# Mutating a minibinder against a Plasmodium Alba-like protein

The target is the DNA/RNA-binding protein Alba-like domain-containing protein from Plasmodium.

Target sequence: MNQKTSYKLLLDTKPSKIQNHVNDCLEKMIMGEVEIIARNYAIPKAFSVLEVLKTKVPDLNYSIKYNNLEATGPDRRQLLEINISVSFKK

Starting binder sequence: MNEEEKKLAKRIIRHFIIFEKRAKASGVLSGEELKEILKILIKGLVEEIAGDDEDPKELAKELYSIYKELKKELQ

All structures and outcomes here are a model's predictions, plausible but not verified by measurement.

## 1. I12R and F16W

In the binder's first helix, I12 rests against target F47, S48 and E51, while F16 grazes target F47. Could you tell me whether I12R with F16W improves predicted affinity?

No, it drops sharply. The model cannot place this variant reliably. Burying a charge where isoleucine sat is a plausible cause, though the larger tryptophan may contribute.

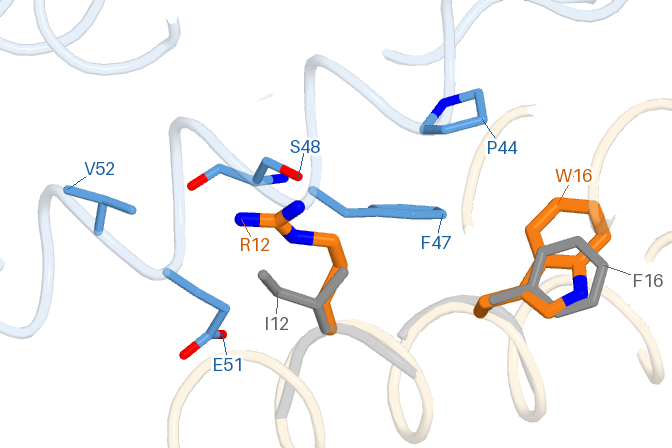
I12R and F16W overlaid on the earlier pose near target F47, S48 and E51, with old side chains gray, new ones orange and target residues blue. These views use one predicted model apiece and draw its polar contacts as dashes; a bond that most other predictions lack is treated as absent in the text.

## 2. L8I and F16R

Binder L8, in the first helix, touches target E51 and V52, and binder F16 skims target F47. True or false: L8I with F16R boosts modelled affinity?

False; it goes far down. Binder I8 touches target T55 instead, and binder R16 hardly meets target F47. Either the shifted packing or the added charge could be responsible.

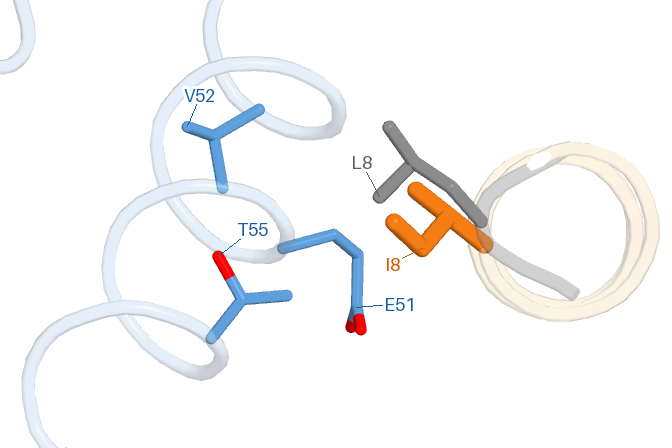
L8I beside target E51, V52 and T55.

## 3. H15Y and E48W

Binder H15 lies against target F47 and hydrogen-bonds to target E51, while second-helix E48 touches target I18. Is the H15Y, E48W variant predicted to bind worse than the starting design?

Yes, far worse. No dependable pose emerges, so contacts cannot explain the loss. Both mutations add aromatic bulk that may not fit.

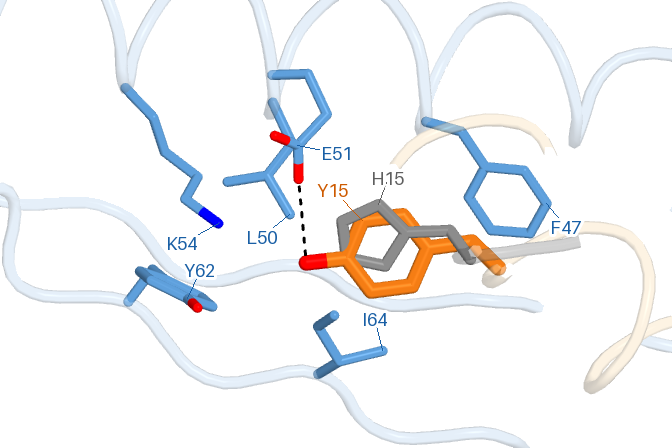
H15Y among target F47, L50, E51 and K54.

## 4. A23M and V28Q

Binder A23, in the first helix, just reaches target L80, and V28 in the binder's loop touches target N68 and L80. Is A23M with V28Q expected to be affinity-enhancing, affinity-reducing or affinity-neutral?

Affinity-reducing, in the model. Binder M23 settles against target L80 and binder Q28 hydrogen-bonds to target N68. These gains may not repay the loss of valine's nonpolar packing.

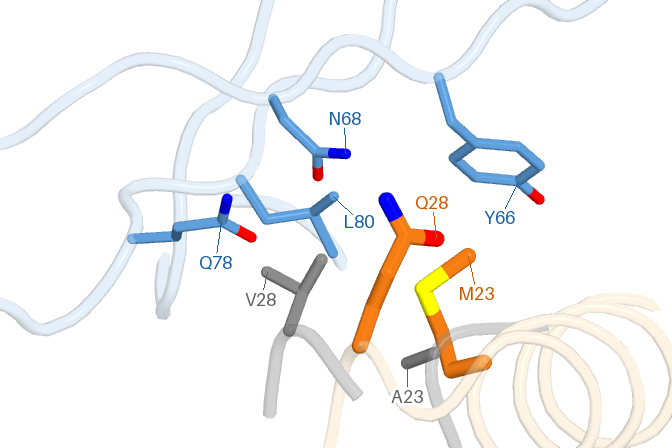
V28Q and A23M near target N68 and L80.

## 5. R11H and L41Y

Binder R11 forms a salt bridge with target E51, close to the target's positive K54. Second-helix L41 touches target P44. Can you say whether R11H with L41Y improves computed affinity?

No, it falls steeply, and the binder's placement becomes uncertain. Histidine, shorter and mostly neutral, probably gives up the salt bridge, while tyrosine may crowd the proline.

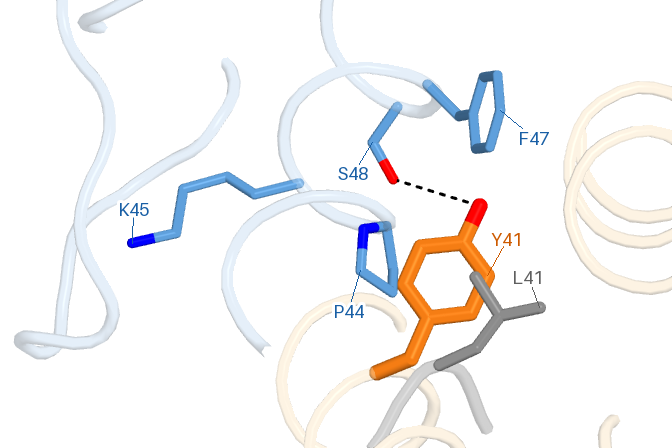
L41Y near target P44, K45, F47 and S48.

## 6. I12L and V28S

Binder I12 covers target F47, S48 and E51, and binder V28 meets target N68 and L80. True or false: I12L with V28S raises predicted affinity?

False; it goes down. Binder L12 misses target S48, and binder S28 moves to target Q78 and L79. Binder L29 gains target N40 and Y41, but binder I40 and L41 lose target Y41 and P44, respectively. This suggests a shift into a poorer fit.

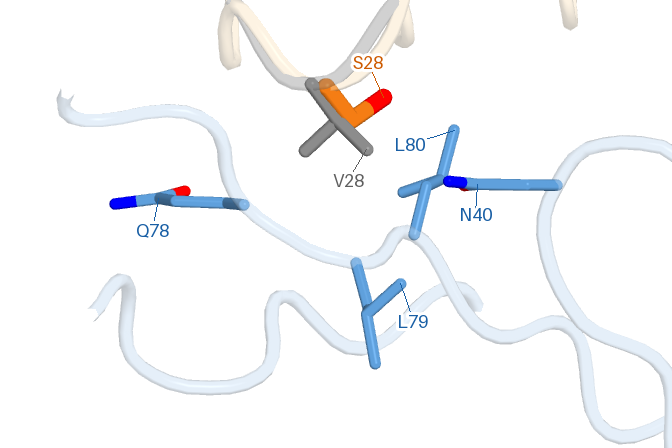
V28S near target Q78, L79 and L80, with the old binder overlaid on the new pose.

## 7. H15I and V28N

Binder H15 contacts target F47 and E51, while binder V28 leans on target N68 and L80. Is the H15I, V28N variant modelled to bind worse than the starting design?

Yes, much worse, with no trustworthy pose. Every polar replacement for binder V28 has accompanied a loss, suggesting a nonpolar preference, although none is tested alone.

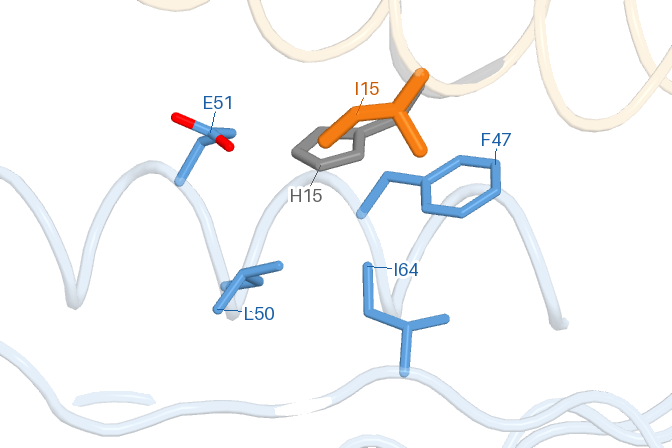
H15I overlaid on the earlier pose, near target F47 and E51.

## 8. I37M and I40V

In the binder's second helix, I37 and I40 both press against target Y41 and P44. Would you class I37M with I40V as enhancing, reducing or neutral for predicted affinity?

Enhancing, and this becomes the best design so far. Binder M37 additionally reaches target I43, binder V40 keeps only target P44, and binder F16 closes onto target F47. A flexible side chain beside a smaller one may help the helices settle.

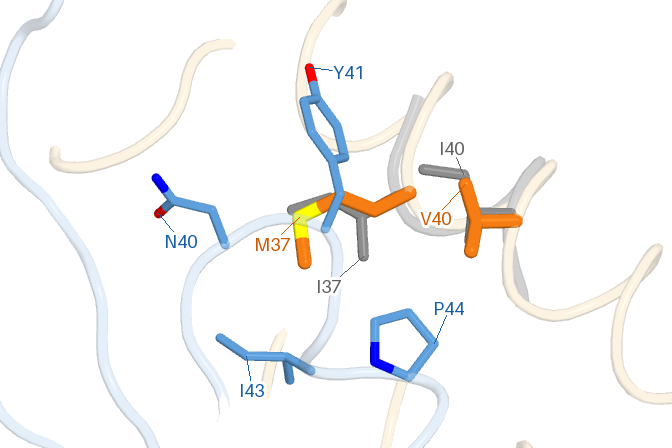
I37M and I40V against target Y41, I43 and P44.

## 9. H15D and M37I

Binder H15 touches target F47 and hydrogen-bonds to target E51; binder M37 spans target Y41, I43 and P44. Could you tell me whether H15D with M37I improves modelled affinity?

Yes, it improves, so the best design so far now carries H15D and I40V. The restored binder I37 touches target N40, Y41 and P44. Binder D15 keeps both neighbours but loses the hydrogen bond and brings a like charge near target E51, while binder F16 and V40 lose packing. The contacts do not readily explain this gain.

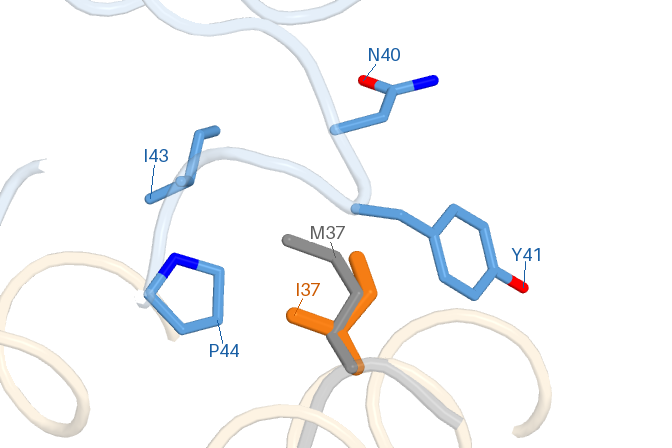
M37I beside target N40, Y41, I43 and P44.

## 10. L29F and I37L

L29 in the binder's loop touches target L80, and binder I37 meets target N40, Y41 and P44. True or false: L29F with I37L boosts computed affinity?

False; it declines. Binder F29 adds target N40 and binder V40 regains target P44, but binder L37 loses target N40. Isoleucine's shape may suit this spot better, though the phenylalanine could also carry a cost.

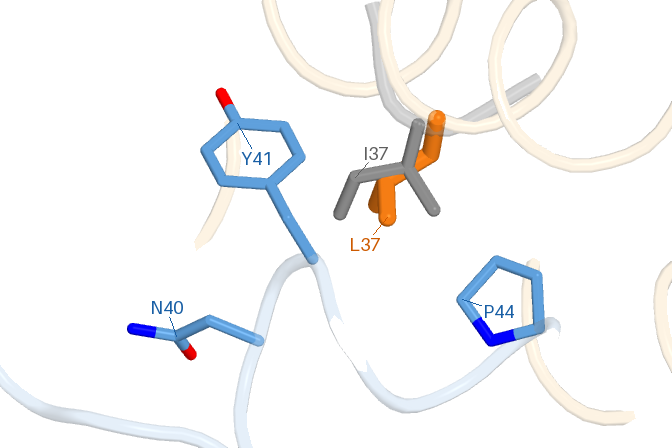
I37L near target N40, Y41 and P44.

## 11. L8A and I12V

Binder L8 lies on target E51 and V52, and binder I12 on target F47, S48 and E51. Is the L8A, I12V variant expected to bind worse than the best design so far?

Yes, far worse. The model finds no convincing arrangement. Shortening both side chains probably removes too much nonpolar surface from the face of the first helix.

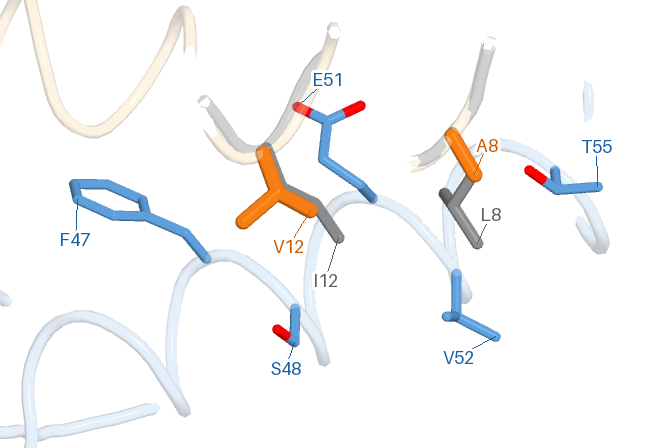
L8A and I12V overlaid on the earlier pose, near target F47, E51 and V52.

## 12. I37Q and V40I

Binder I37 sits against target N40, Y41 and P44, while binder V40 only brushes the latter two. Is I37Q with V40I predicted to enhance affinity, reduce it or leave it unchanged?

To reduce it greatly. Both new residues contact target Y41 and P44, and binder Q37 hydrogen-bonds to the backbone of target N40. Stripping water from glutamine may cost more than that bond returns, and undoing I40V may also hurt.

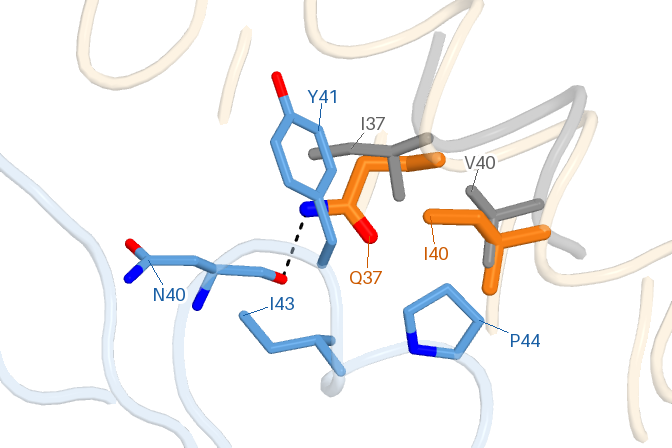
I37Q and V40I beside target N40, Y41 and P44.

## 13. L41F

Binder L41 rests on target P44. Can you say whether L41F improves predicted affinity?

No, it drops a long way. Binder F41 still touches target P44, now joined by binder F16, while binder I37 loses target N40. This mutation comes alone, so the loss is its own: the ring probably disturbs the surrounding packing.

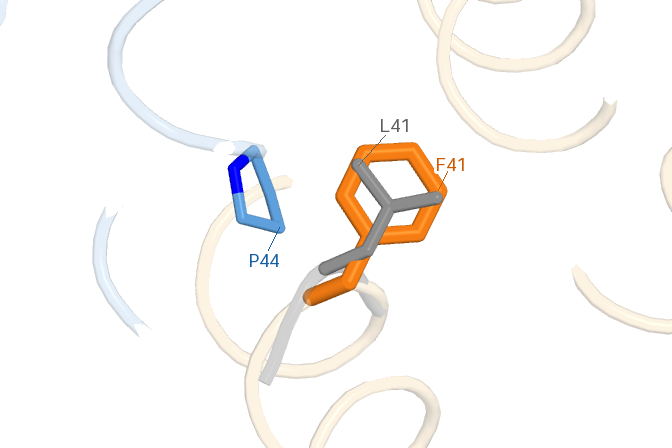
L41F against target P44.

## 14. I17V and I37L

First-helix I17 has no consistent contact with the target, while binder I37 touches target N40, Y41 and P44. True or false: I17V with I37L increases modelled affinity?

False; it decreases. Binder L37 again loses target N40 as binder V40 regains target P44, and binder V28 leaves target Q78. Two losses sharing I37L make leucine the likelier culprit, without isolating it.

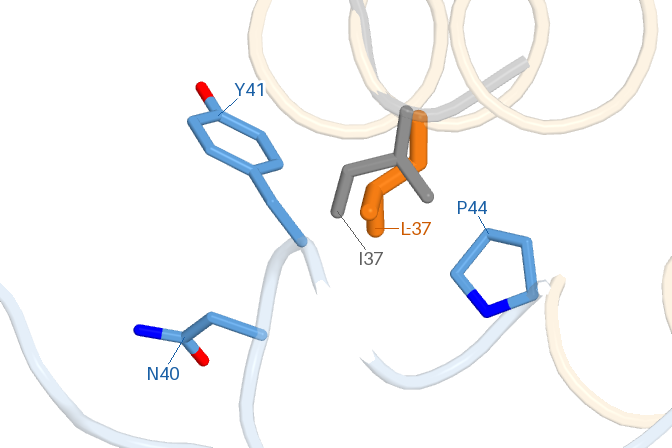
I37L alongside target N40, Y41 and P44.

## 15. F19M

F19, in the binder's first helix, nestles among target I43, F47, Y66 and L80. Is the F19M variant predicted to bind worse than the best design so far?

No, better, and F19M is carried forward. Binder M19 gives up target I43 but keeps the others, while binder F16 gains target F47 and binder V40 gains target P44. Flexible methionine may fill this hydrophobic patch while letting its neighbours approach more closely.

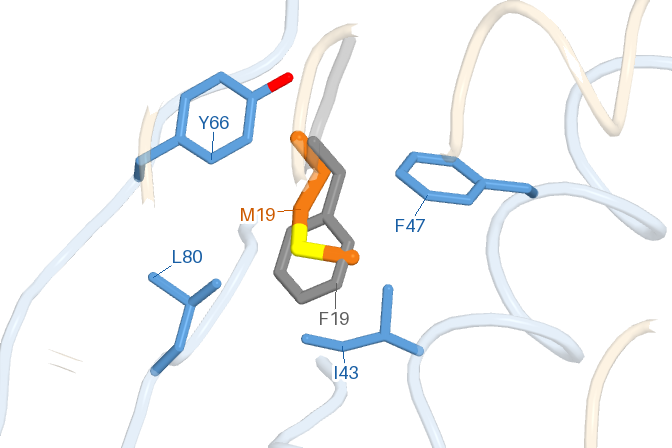
F19M among target I43, F47, Y66 and L80.

## 16. M19I

Binder M19 reaches target F47, Y66 and L80. Would you categorise M19I as enhancing, reducing or neutral for computed affinity?

Strongly reducing. Binder I19 retains target F47 and Y66 but misses target L80, and binder F16 loses target F47. Hydrophobicity alone seems insufficient: isoleucine branches near the backbone and lacks the reach of methionine or phenylalanine.

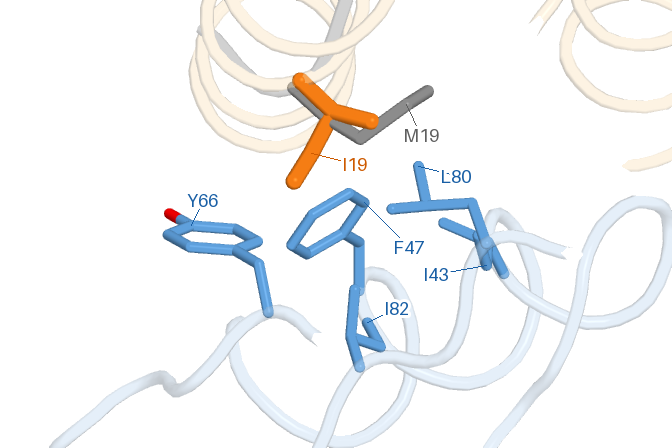
M19I near target F47, Y66 and L80.

## 17. I12R and E36D

Binder I12 contacts target F47, S48 and E51, and second-helix E36 lies against target Y41. Could you tell me whether I12R with E36D improves expected affinity?

No, it plunges, and no pose is reliable. Both variants containing I12R fare this way, which suggests that arginine fits poorly despite the nearby target E51. The shorter aspartate may add to the loss.

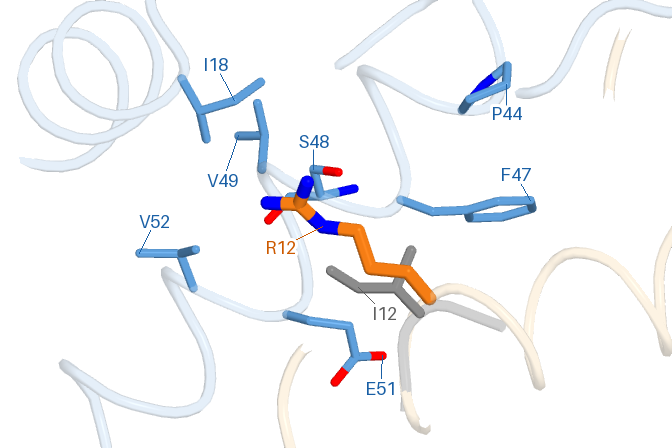
I12R overlaid on the earlier pose, near target F47, S48 and E51.

## 18. M19G and E36N

Binder M19 meets target F47, Y66 and L80, while binder E36 touches target Y41. True or false: M19G with E36N boosts predicted affinity?

False; it falls heavily, leaving the complex unresolved. Glycine removes the side chain and tends to destabilise helices, making it the likelier cause, although E36N is not tested separately.

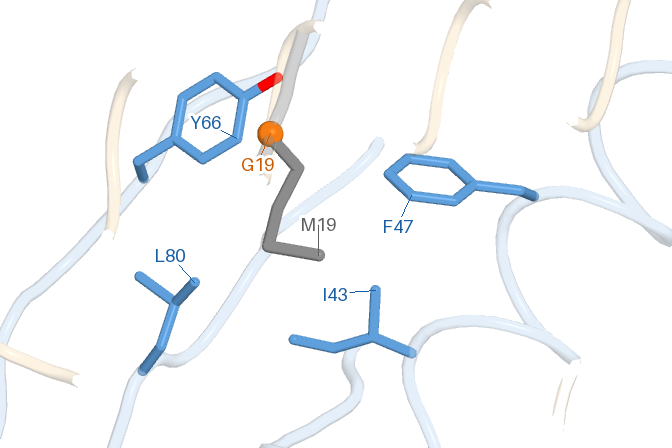
M19G overlaid on the earlier pose, near target F47, Y66 and L80.

## 19. L29P

Binder L29 leans on target L80. Is the L29P variant modelled to bind worse than the best design so far?

No, they are comparable, and L29P is not kept. Binder P29 still touches target L80. Binder M19 gains target I43 and binder V28 gains target L79, while binder V40 loses target Y41. The loop apparently accommodates proline's constrained backbone.

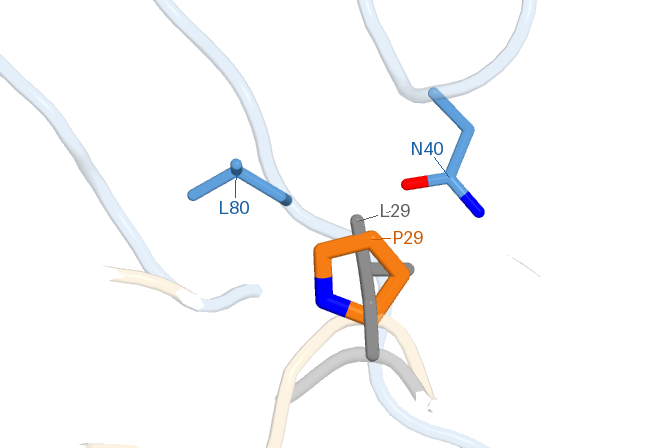
L29P beside target N40 and L80.

## What the predictions favor

The best design overall carries H15D, F19M and I40V. It is predicted to bind far better than the start, and its interface is modelled with confidence.

Final binder sequence: MNEEEKKLAKRIIRDFIIMEKRAKASGVLSGEELKEILKVLIKGLVEEIAGDDEDPKELAKELYSIYKELKKELQ

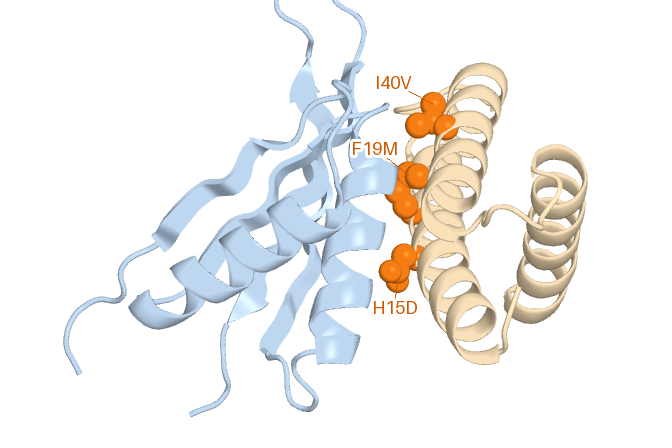
The whole final complex, with the target pale blue, the binder pale orange and the side chains changed by H15D, F19M and I40V as orange spheres.

On the binder's first helix, the predictions favor substantial aliphatic side chains, L8 and I12, against the target helix bearing F47, E51 and V52, with binder R11 supplying a salt bridge to target E51. The clearest preference is at binder position 19, where long, flexible methionine suits target F47, Y66 and L80 better than phenylalanine and far better than isoleucine. Aspartate is accepted at binder position 15, though its benefit is neither isolated nor explained.

In the binder's loop, the predictions favor nonpolar contact with target L80: valine at 28, and leucine or proline at 29. On the second helix, they favor I37, V40 and L41 around target P44, with binder E36 against target Y41.

They argue against an aromatic ring at binder position 41 and a short side chain at 19. Less certainly, because the evidence comes from paired mutations, they discourage arginine at 12, trimming 8 and 12 together, polar residues at 28, and leucine or glutamine at 37. Overall, this target appears to reward well-fitted nonpolar packing more than added bulk or extra hydrogen bonds.